# A Nanobody on the Helical Face of a Bacterial Nuclease

The surface we wanted to cover was a helical face of a nuclease from Thalassospira, an enzyme of the kind that cuts nucleic acids. It was largely greasy, with a few polar side chains and some open backbone in the loops beside it. The binder was a nanobody, which reached this face with its three variable loops, CDR1, CDR2 and CDR3. Both the structures and the effects on binding came from computer models and the scores given to them; nothing was measured.

Target sequence: MNKGVRRSNPEEIIHRSVVQYLNCVLPAGVIFFHPANGGVRSKAEGGIFKALGVKAGTPDLVFILPGGRTAFAEIKGPNGSLSKTQKMFRDDALALGCAWVEVRSIDDMKDALTEWGILQ

Starting nanobody: QVKLQQSGGGLVQPGGSLRLSCAASESLLSFIMSGWYRQAPGNQRELVATIKLNGGKNYADSVKGRFTISRDNAKNTVYLQMNNLEPGDTAVYYCNLQRFDPDYILEDYWGQGTQVTVSS

Predicted structure:
């Protein structure tokens, strides 16, 4: 048990709800996952993760869509903003032809899935 | 406010069939999950079947192969087809719909219940 987490923060609540939503609405043939690179870290831990290929600014959710398309969703709480590394990742992903969205609600995720042609 | 109107049910002999219906006052597409629960006197309410918005179905072990959950999105109605009924299926059956509220809390909406009695 992580004793340093007393209550869920708004971003974590949204993240959990989005995952629950996705598990109920996504059709077969769509893959999504959360890259496990969050949390509080020491300088030593940060160095090890970088050596293993963890990339700063990586979005909370990665989607593999039909046709081999890649999409990303960054989960943000009501007052959250993108960090510099998140903005850099977004710009690089968009330049490569990937989709990228900021998600602050279930409706944001639904709208993204609709735009991607996954929901009607 | 969401209203659920159940119909069907009644008295049937062992081996018989019944179909339960649950009509929602709003589009079923606004709910991520629909389900049927049952409660016999002196017992806790138990899950019978669920259907996710994406069509994924789940059944309690005691009803697998005998019960089928389905929905008609055009009629905003969820069904439970119950075949080969047994006296142990005697209970009040409740339909349930779930969706997220604006605060990311999963909300439950319940029908009024319908009695199913399987007499030996």
């Amino acid at each position: 048990m992580n004793k340093g987490v007393r209550r869920s923060n708004p971003e974590e609540i949204i993240h959990r709800s989005v995952v629950q939503y996705l598990n109920c609405v996504l059709p077969a043939g769509v893959i999504f996952f959360h890259p496990a690179n969050g949390g509080v870290r020491s300088k030593a831990e940060g160095g090890i993760f970088k050596a293993l290929g963890v990339k700063a600014g990586t979005p909370d959710l990665v989607f593999i869509l039909p046709g081999g398309r890649t999409a990303f969703a960054e989960i943000k709480g009501p007052n959250g903003s993108l960090s510099k590394t998140q903005k850099m990742f977004r710009d690089d992903a968009l330049a490569l032809g990937c989709a990228w969205v900021e998600v602050r609600s279930i409706d944001d995720m639904k709208d993204a899935l609709t735009e991607w042609g996954i929901l009607q | 406010q969401v209203k659920l109107q159940q119909s069907g049910g009644g008295l049937v002999q062992p081996g018989g069939s019944l179909r339960l219906s649950c009509a929602a006052s709003e589009s079923l597409l606004s709910f991520i999950m629909s389900g049927w629960y049952r409660q016999a006197p002196g017992n806790q309410r138990e899950l019978v079947a669920t259907i996710k918005l994406n069509g994924g179905k789940n059944y309690a072990d005691s009803v697998k192969g005998r019960f089928t959950i389905s929905r008609d999105n055009a009629k905003n109605t969820v069904y439970l087809q119950m075949n080969n009924l047994e006296p142990g299926d005697t209970a009040v059956y409740y339909c349930n719909l779930q969706r997220f509220d604006p605060d990311y809390i999963l909300e439950d909406y319940w029908g009024q219940g319908t009695q199913v009695t399987v007499s030996s």

Numbering ran sequentially along each chain, not by an antibody scheme. In the starting model, CDR3 of the nanobody leaned on target residues Ile14, Ser17, Gln20, Tyr21 and Ile106, while CDR1 and CDR2 sat around target Cys24, Val25 and Leu26. Each mutant was built on the current lead and compared with it.

## 1. p.Ile32Ala, p.Leu53Arg and p.Tyr104Phe

This mutant changed all three loops. Binder Ile32 had touched target Tyr21 and Cys24. Leu53 had paired backbone to backbone with Cys24 and rested on Val25. Tyr104 had covered Ile13, Ile14, Ser17 and Ser105, with a side-chain hydrogen bond to the backbone of Arg104.

The mutant was predicted to bind more weakly, so the starting design remained the current lead. The model gave no trustworthy contacts for the new residues. A smaller residue at 32 and a charge at 53 may both have suited this greasy patch poorly, but the three effects could not be separated.

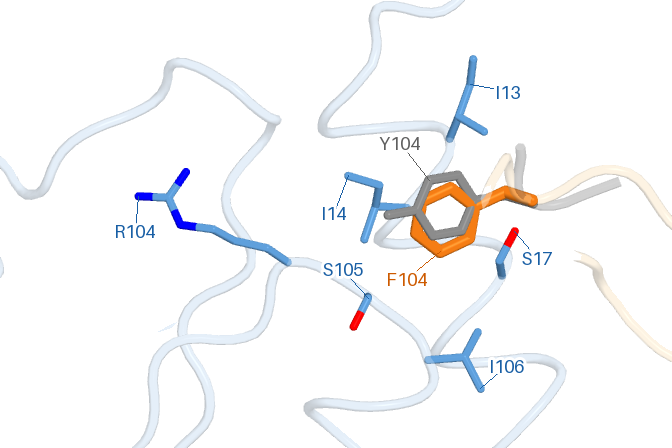
Close-up of p.Tyr104Phe laid onto the earlier design's pose, with the old side chain in gray, the new one in orange and target residues Ile14, Ser17, Arg104 and Ser105 among those in blue. Dashes in these pictures mark polar contacts in a single prediction; only those that persist from model to model count as bonds in the text.

## 2. p.Phe100Asn

Phe100, in CDR3, had lain against target Ser17, Gln20, Tyr21 and Ile106. The mutation replaced its aromatic ring with a small polar amide.

Computed binding went down, and the lead did not change. Asparagine's own contacts could not be placed reliably. The likely reason was the loss of a large greasy ring from a mostly greasy neighborhood.

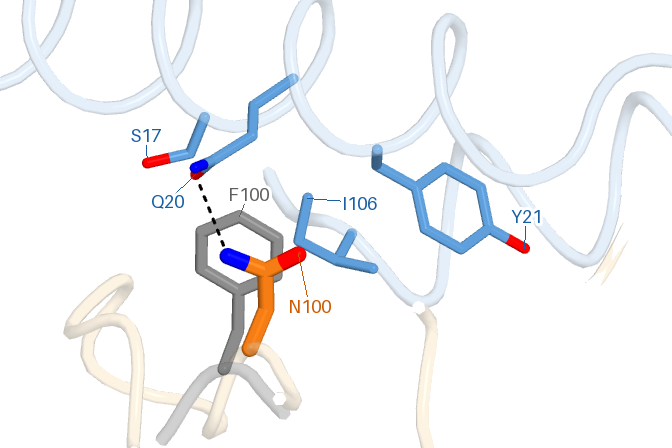
Close-up of p.Phe100Asn beside target Ser17, Gln20, Tyr21 and Ile106.

## 3. p.Tyr104Phe

Here the CDR3 mutation from the first mutant stood alone. Tyr104 still had its contacts with the target's Ile13, Ile14, Ser17 and Ser105, and its side-chain hydrogen bond to the Arg104 backbone.

This mutant was superior by the score and became the current lead. Phe104 gave up that hydrogen bond, but lay against Ile14, Ser17, Val18, Arg104, Ser105 and Ile106, and its backbone still bonded to Ser17. Binder Ile32 also gained contact with Val25. Broader greasy contact probably outweighed the lost bond.

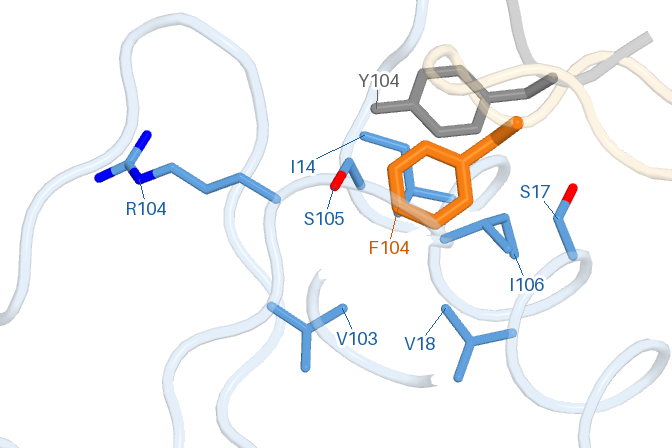
Close-up of p.Tyr104Phe with target Ile14, Ser17, Val18, Arg104, Ser105 and Ile106.

## 4. p.Lys52Phe

Lys52, in CDR2, had rested on target Cys24. The mutation swapped a long, charged chain for an aromatic ring.

Predicted affinity fell sharply, and the Phe104 design stayed in the lead. No dependable contact was modelled for Phe52. The bulky ring may have fitted less easily than the flexible lysine, though the contacts offered little to support that.

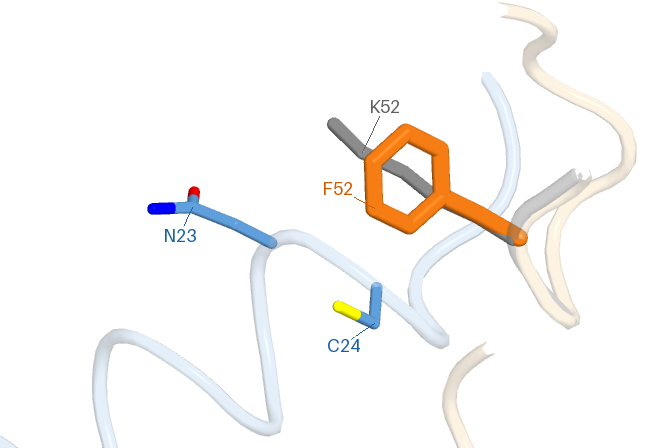
Close-up of p.Lys52Phe laid onto the earlier design's pose, near target Asn23 and Cys24.

## 5. p.Ile32Tyr

Ile32, in CDR1, now touched target Tyr21, Cys24 and Val25. Tyrosine brought a larger side chain with a polar hydroxyl.

The predicted effect was strongly negative, and the lead held. The model could not place Tyr32 with confidence. Plausibly, the space that took a compact greasy residue did not readily take a ring.

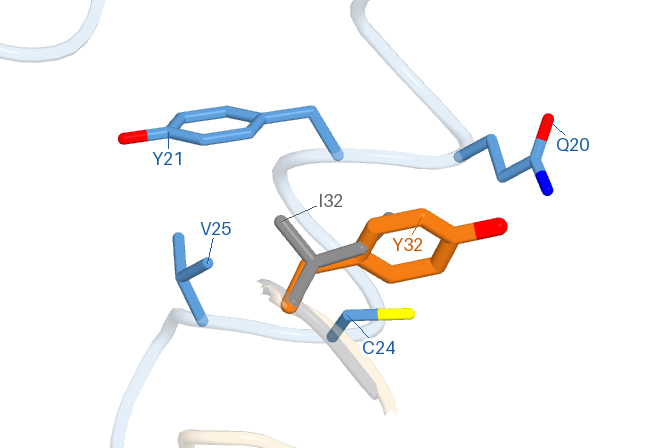
Close-up of p.Ile32Tyr laid onto the earlier design's pose, near target Gln20, Tyr21, Cys24 and Val25.

## 6. p.Leu53Tyr, p.Leu106Tyr and p.Asp108Glu

Leu53 had its backbone pairing with target Cys24 and its contact with Val25. Leu106, in CDR3, only grazed Gln20, and Asp108 had no lasting contact with the target.

By the score this mutant was far inferior, and it was set aside. None of the three new side chains had a reliable position. Two added rings may have crowded the interface, but no single mutation could be blamed.

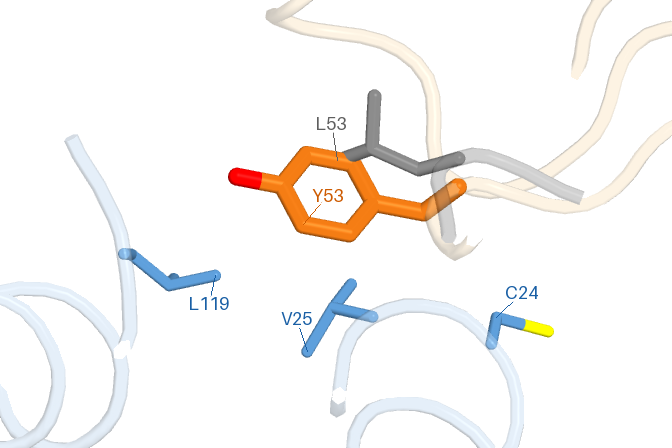
Close-up of p.Leu53Tyr laid onto the earlier design's pose, near target Cys24, Val25 and Leu119.

## 7. p.Phe104Thr

We returned to position 104, where Phe104 spread over target Ile14, Ser17, Val18, Arg104, Ser105 and Ile106. Threonine was much smaller and carried a hydroxyl.

The mutant was predicted to bind more tightly, and it became the current lead. The whole pose shifted. Thr104 touched only Ile106, while its side chain formed a hydrogen bond to that residue's backbone. The new bond may have helped, but so much lost contact left the gain largely unexplained.

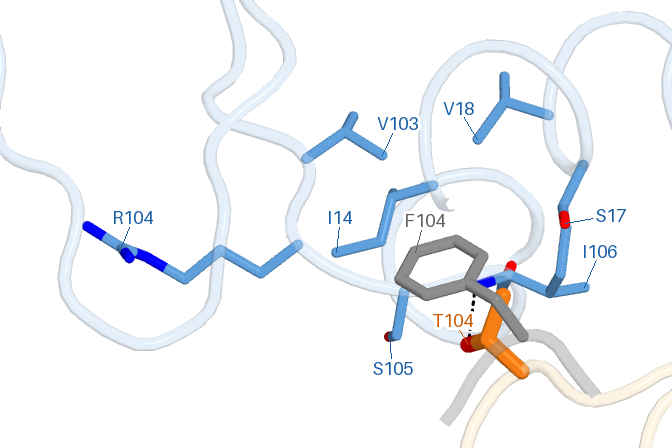
Close-up of p.Phe104Thr with target Ile14, Ser17, Val18, Arg104, Ser105 and Ile106.

## 8. p.Ile32Leu, p.Phe100Thr and p.Leu106His

Ile32 touched target Tyr21, Cys24 and Val25; Phe100 covered Ser17, Gln20, Tyr21 and Ile106; Leu106 skimmed Gln20. All three changed together.

Computed binding dropped by a large margin, so Thr104 stayed in the lead. The new contacts were too uncertain to read. Losing the ring at 100 was a likely contributor, given the asparagine result, but its share was unknown.

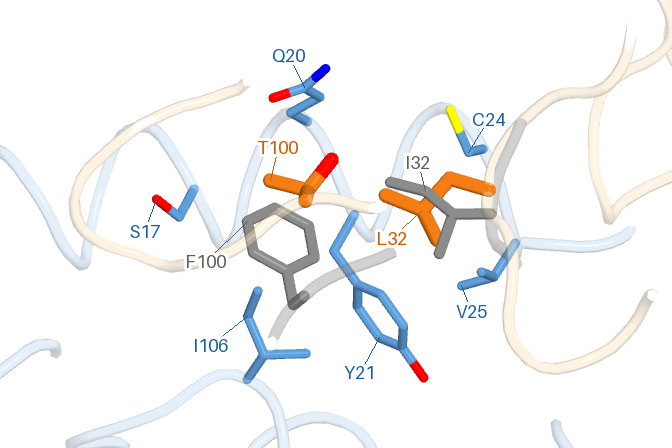
Close-up of p.Phe100Thr and p.Ile32Leu near target Ser17, Gln20, Tyr21, Cys24, Val25 and Ile106.

## 9. p.Ile32Leu

Now the CDR1 mutation was made alone. Ile32 had its three neighbors on the target: Tyr21, Cys24 and Val25.

This mutant was inferior by the score, and the lead was kept. Leu32 touched only Cys24. The two residues are equally greasy and similar in size, so the difference probably lay in the shape of the side chain.

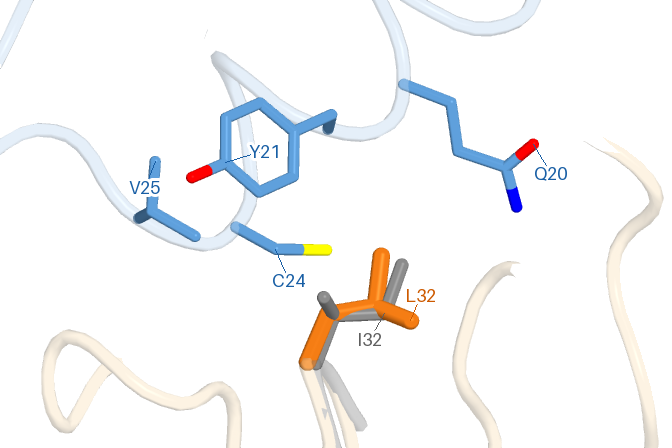
Close-up of p.Ile32Leu near target Gln20, Tyr21, Cys24 and Val25.

## 10. p.Thr104Leu

Thr104 held the backbone of target Ile106 with a side-chain hydrogen bond and touched the same residue. Leucine was greasier and larger, but could not make that bond.

Predicted affinity fell a long way, and Thr104 remained. Yet Leu104 touched more of the target: Ile14, Ser17 and Ile106. Leucine offered neither a polar group nor an aromatic ring, which may have mattered more than the number of neighbors.

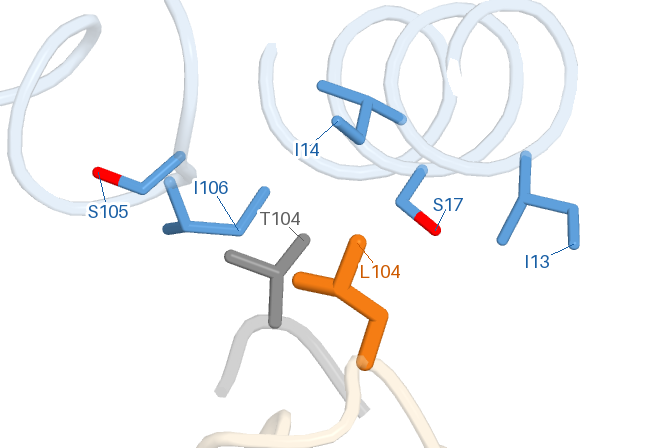
Close-up of p.Thr104Leu near target Ile13, Ile14, Ser17, Ser105 and Ile106.

## 11. p.Lys52Met, p.Phe100Met and p.Leu106Gln

Lys52 rested on target Cys24, Phe100 covered Ser17, Gln20, Tyr21 and Ile106, and Leu106 lightly met Gln20. The mutant removed a charge, a ring and a greasy side chain at once.

It was predicted to bind much more weakly, and the lead stood. No new contact was modelled reliably. Methionine is greasy but not aromatic, so the missing ring at 100 may have contributed; the mutations were not tested apart.

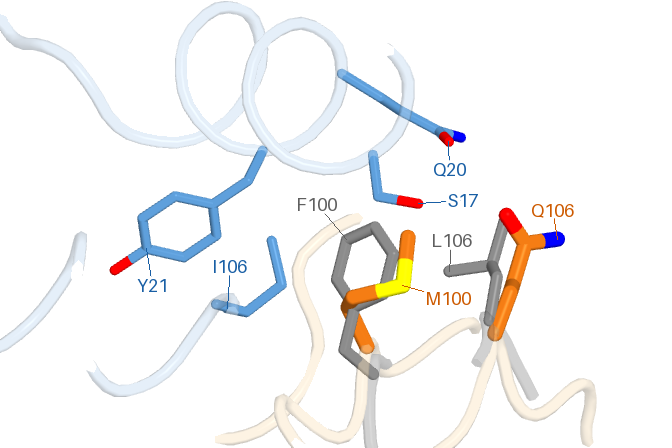
Close-up of p.Phe100Met and p.Leu106Gln laid onto the earlier design's pose, near target Ser17, Gln20, Tyr21 and Ile106.

## 12. p.Ser34Met

Ser34, in CDR1, had no lasting contact with the target. Methionine was longer and greasier.

The predicted effect was close to neutral, and the lead was not replaced. Met34 made no lasting contact either, which fitted the flat result.

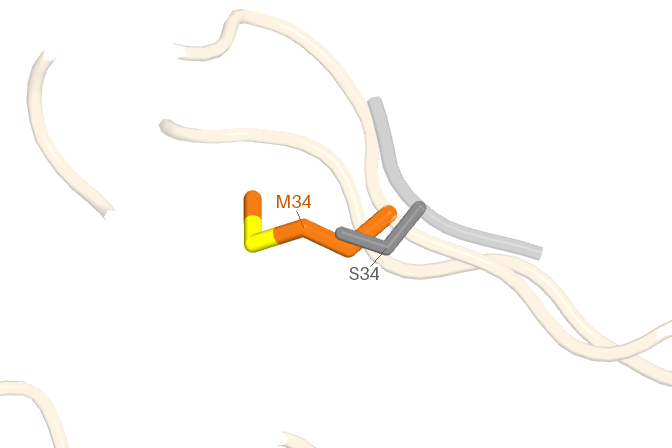
Close-up of p.Ser34Met, with no target residue close enough to be drawn.

## 13. p.Leu106Ala

Leu106 made only slight contact with target Gln20. Alanine cut the side chain short.

Computed binding went down, and Leu106 was retained. Ala106 no longer reached the target, although binder Gln98 gained a hydrogen bond to Gln20. The lost greasy bulk probably counted for more than the new bond.

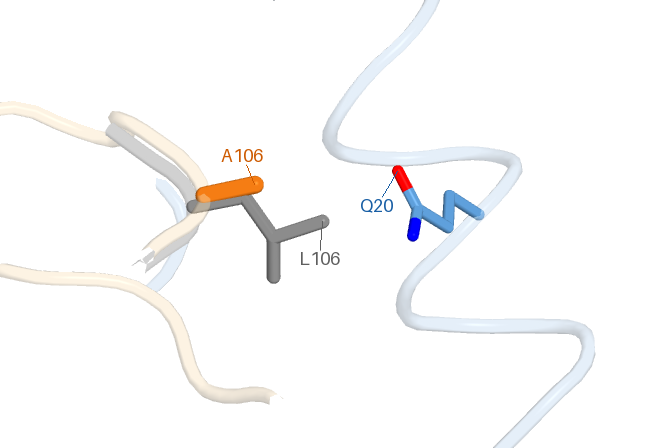
Close-up of p.Leu106Ala near target Gln20.

## 14. p.Leu29Glu, p.Asn58Glu and p.Thr104Trp

Leu29 in CDR1 and Asn58 in CDR2 had no steady contact with the target. Thr104 had its contact with Ile106 and its side-chain bond to that residue's backbone.

The predicted effect was positive, and all three mutations entered the current lead. Trp104 covered Ile14, Ser17, Val18, Tyr21, Ser105, Ile106 and Met109. Its side chain bonded to the Arg104 backbone, and its own backbone to Ser17. Binder Pro102 gained a backbone pairing with Ile106. The large ring system was a plausible source of the gain, but the glutamates, which touched nothing, could not be ruled out.

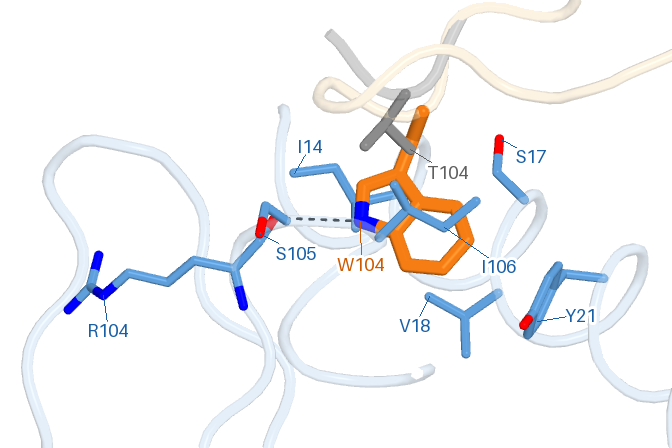
Close-up of p.Thr104Trp with target Ile14, Ser17, Val18, Tyr21, Arg104, Ser105 and Ile106.

## 15. p.Pro102Asp

Pro102, in CDR3, paired backbone to backbone with target Ile106. Aspartate brought a negative charge and a more flexible backbone.

By the score the mutant was far inferior, and Pro102 was kept. Asp102 lost the pairing. Elsewhere, Ile32 lost Val25, Asn54 lost its bond to the Asn23 backbone, and Trp104 lost Ser17. Proline's rigidity may have helped hold the loop in place.

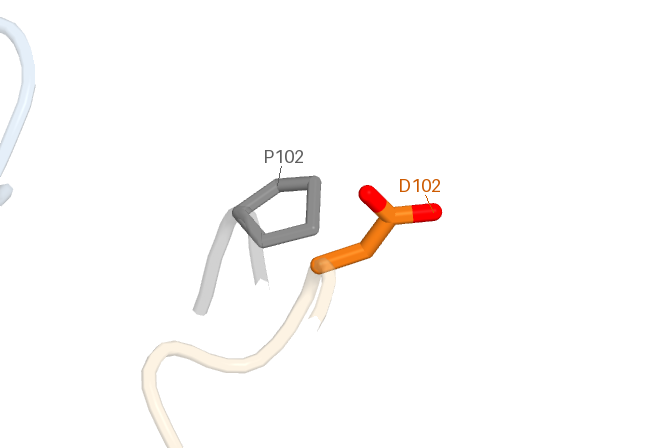
Close-up of p.Pro102Asp with the old binder laid onto the new pose, and no target residue close enough to be drawn.

## 16. p.Phe100Pro

In this lead, Phe100 lay against target Ser17, Gln20 and Tyr21. Proline was smaller, rigid and not aromatic.

Predicted affinity fell heavily, leaving the lead unchanged. Pro100 had no dependable placement. As with asparagine, the loss of the ring was the simplest explanation.

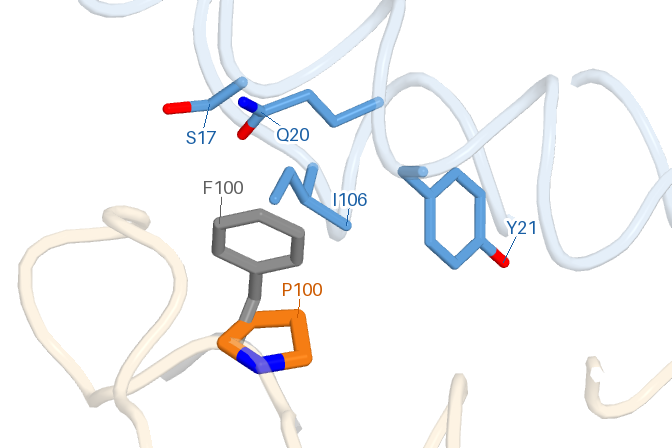
Close-up of p.Phe100Pro near target Ser17, Gln20, Tyr21 and Ile106.

## 17. p.Asn54Arg

Asn54, in CDR2, bonded through its side chain to the backbones of target Asn23, Cys24 and Leu26. It also paired backbone to backbone with Cys24 and touched Cys24, Val25 and Leu26.

The mutant was predicted to bind far more weakly, so Asn54 stayed. Arg54 kept the backbone pairing and the contacts with Val25 and Leu26, but none of the side-chain bonds. Its longer, charged chain probably could not replace the compact amide.

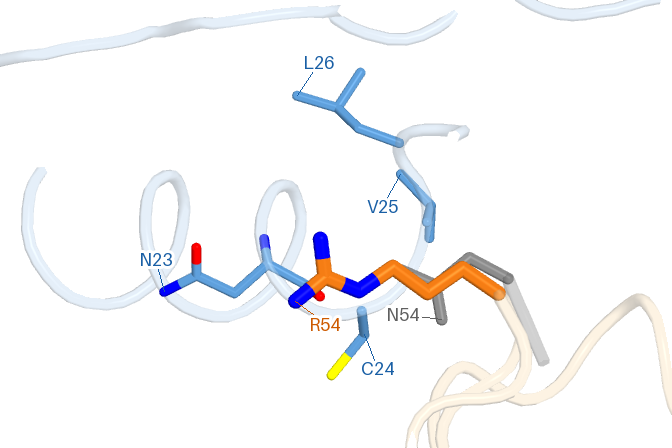
Close-up of p.Asn54Arg near target Asn23, Cys24, Val25 and Leu26.

## 18. p.Ile32Tyr, p.Leu53Phe and p.Leu106Val

Ile32 touched target Tyr21, Cys24 and Val25. Leu53 paired with the Cys24 backbone and rested on Val25, and Leu106 barely met Gln20.

Computed binding went down, and the lead survived. Tyr32 gained a hydrogen bond to Gln20 and touched Gln20 and Cys24, but lost Tyr21 and Val25. Phe53 kept its predecessor's contacts, while Val106 made none that lasted. The lost greasy contact at 32 may have contributed, though the mutations were not separated.

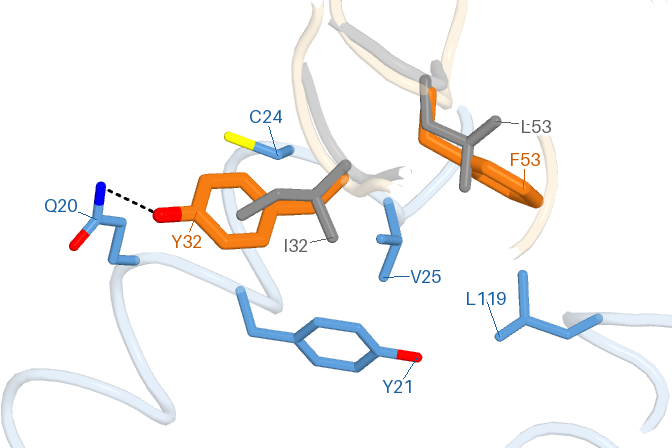
Close-up of p.Ile32Tyr and p.Leu53Phe near target Gln20, Tyr21, Cys24, Val25 and Leu119.

## What this target wants from a binder

The best design overall was the mutant carrying Glu29, Glu58 and Trp104. It scored far better than the starting nanobody, with only moderate confidence in its modelled interface.

Final nanobody: QVKLQQSGGGLVQPGGSLRLSCAASESLESFIMSGWYRQAPGNQRELVATIKLNGGKEYADSVKGRFTISRDNAKNTVYLQMNNLEPGDTAVYYCNLQRFDPDWILEDYWGQGTQVTVSS

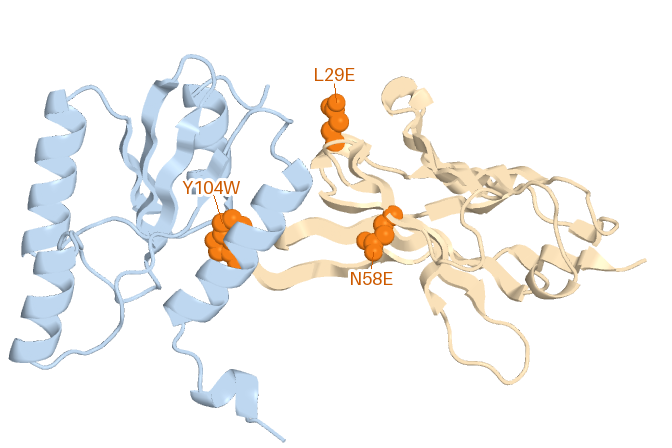
The whole final complex, with the target in pale blue, the binder in pale orange and the side chains that differ from the start as orange spheres.

The predictions favored a large aromatic residue at binder position 104, over target Ile14, Ser17, Val18 and Ile106. Phenylalanine scored above tyrosine, and tryptophan came with the best score, though alongside two glutamates. Threonine also did well there; leucine did not. Position 100 favored phenylalanine against Ser17, Gln20 and Tyr21, and every replacement tried, alone or in company, scored worse.

Around target Cys24 and Val25, the predictions favored isoleucine at 32, where both leucine and tyrosine lost ground alone. They also favored asparagine at 54, whose compact amide met exposed backbone, and lysine at 52 over phenylalanine. Leucine at 53 was never beaten, but its replacements were tested only in company. Proline at 102 was worth keeping over aspartate, and leucine at 106 over alanine, despite its slight contact.

The things to avoid, by these predictions, were losing the ring at 100, putting arginine at 54, and judging a mutation by its number of contacts alone: Thr104 touched less than Phe104 and scored better, while Leu104 touched more than Thr104 and scored far worse.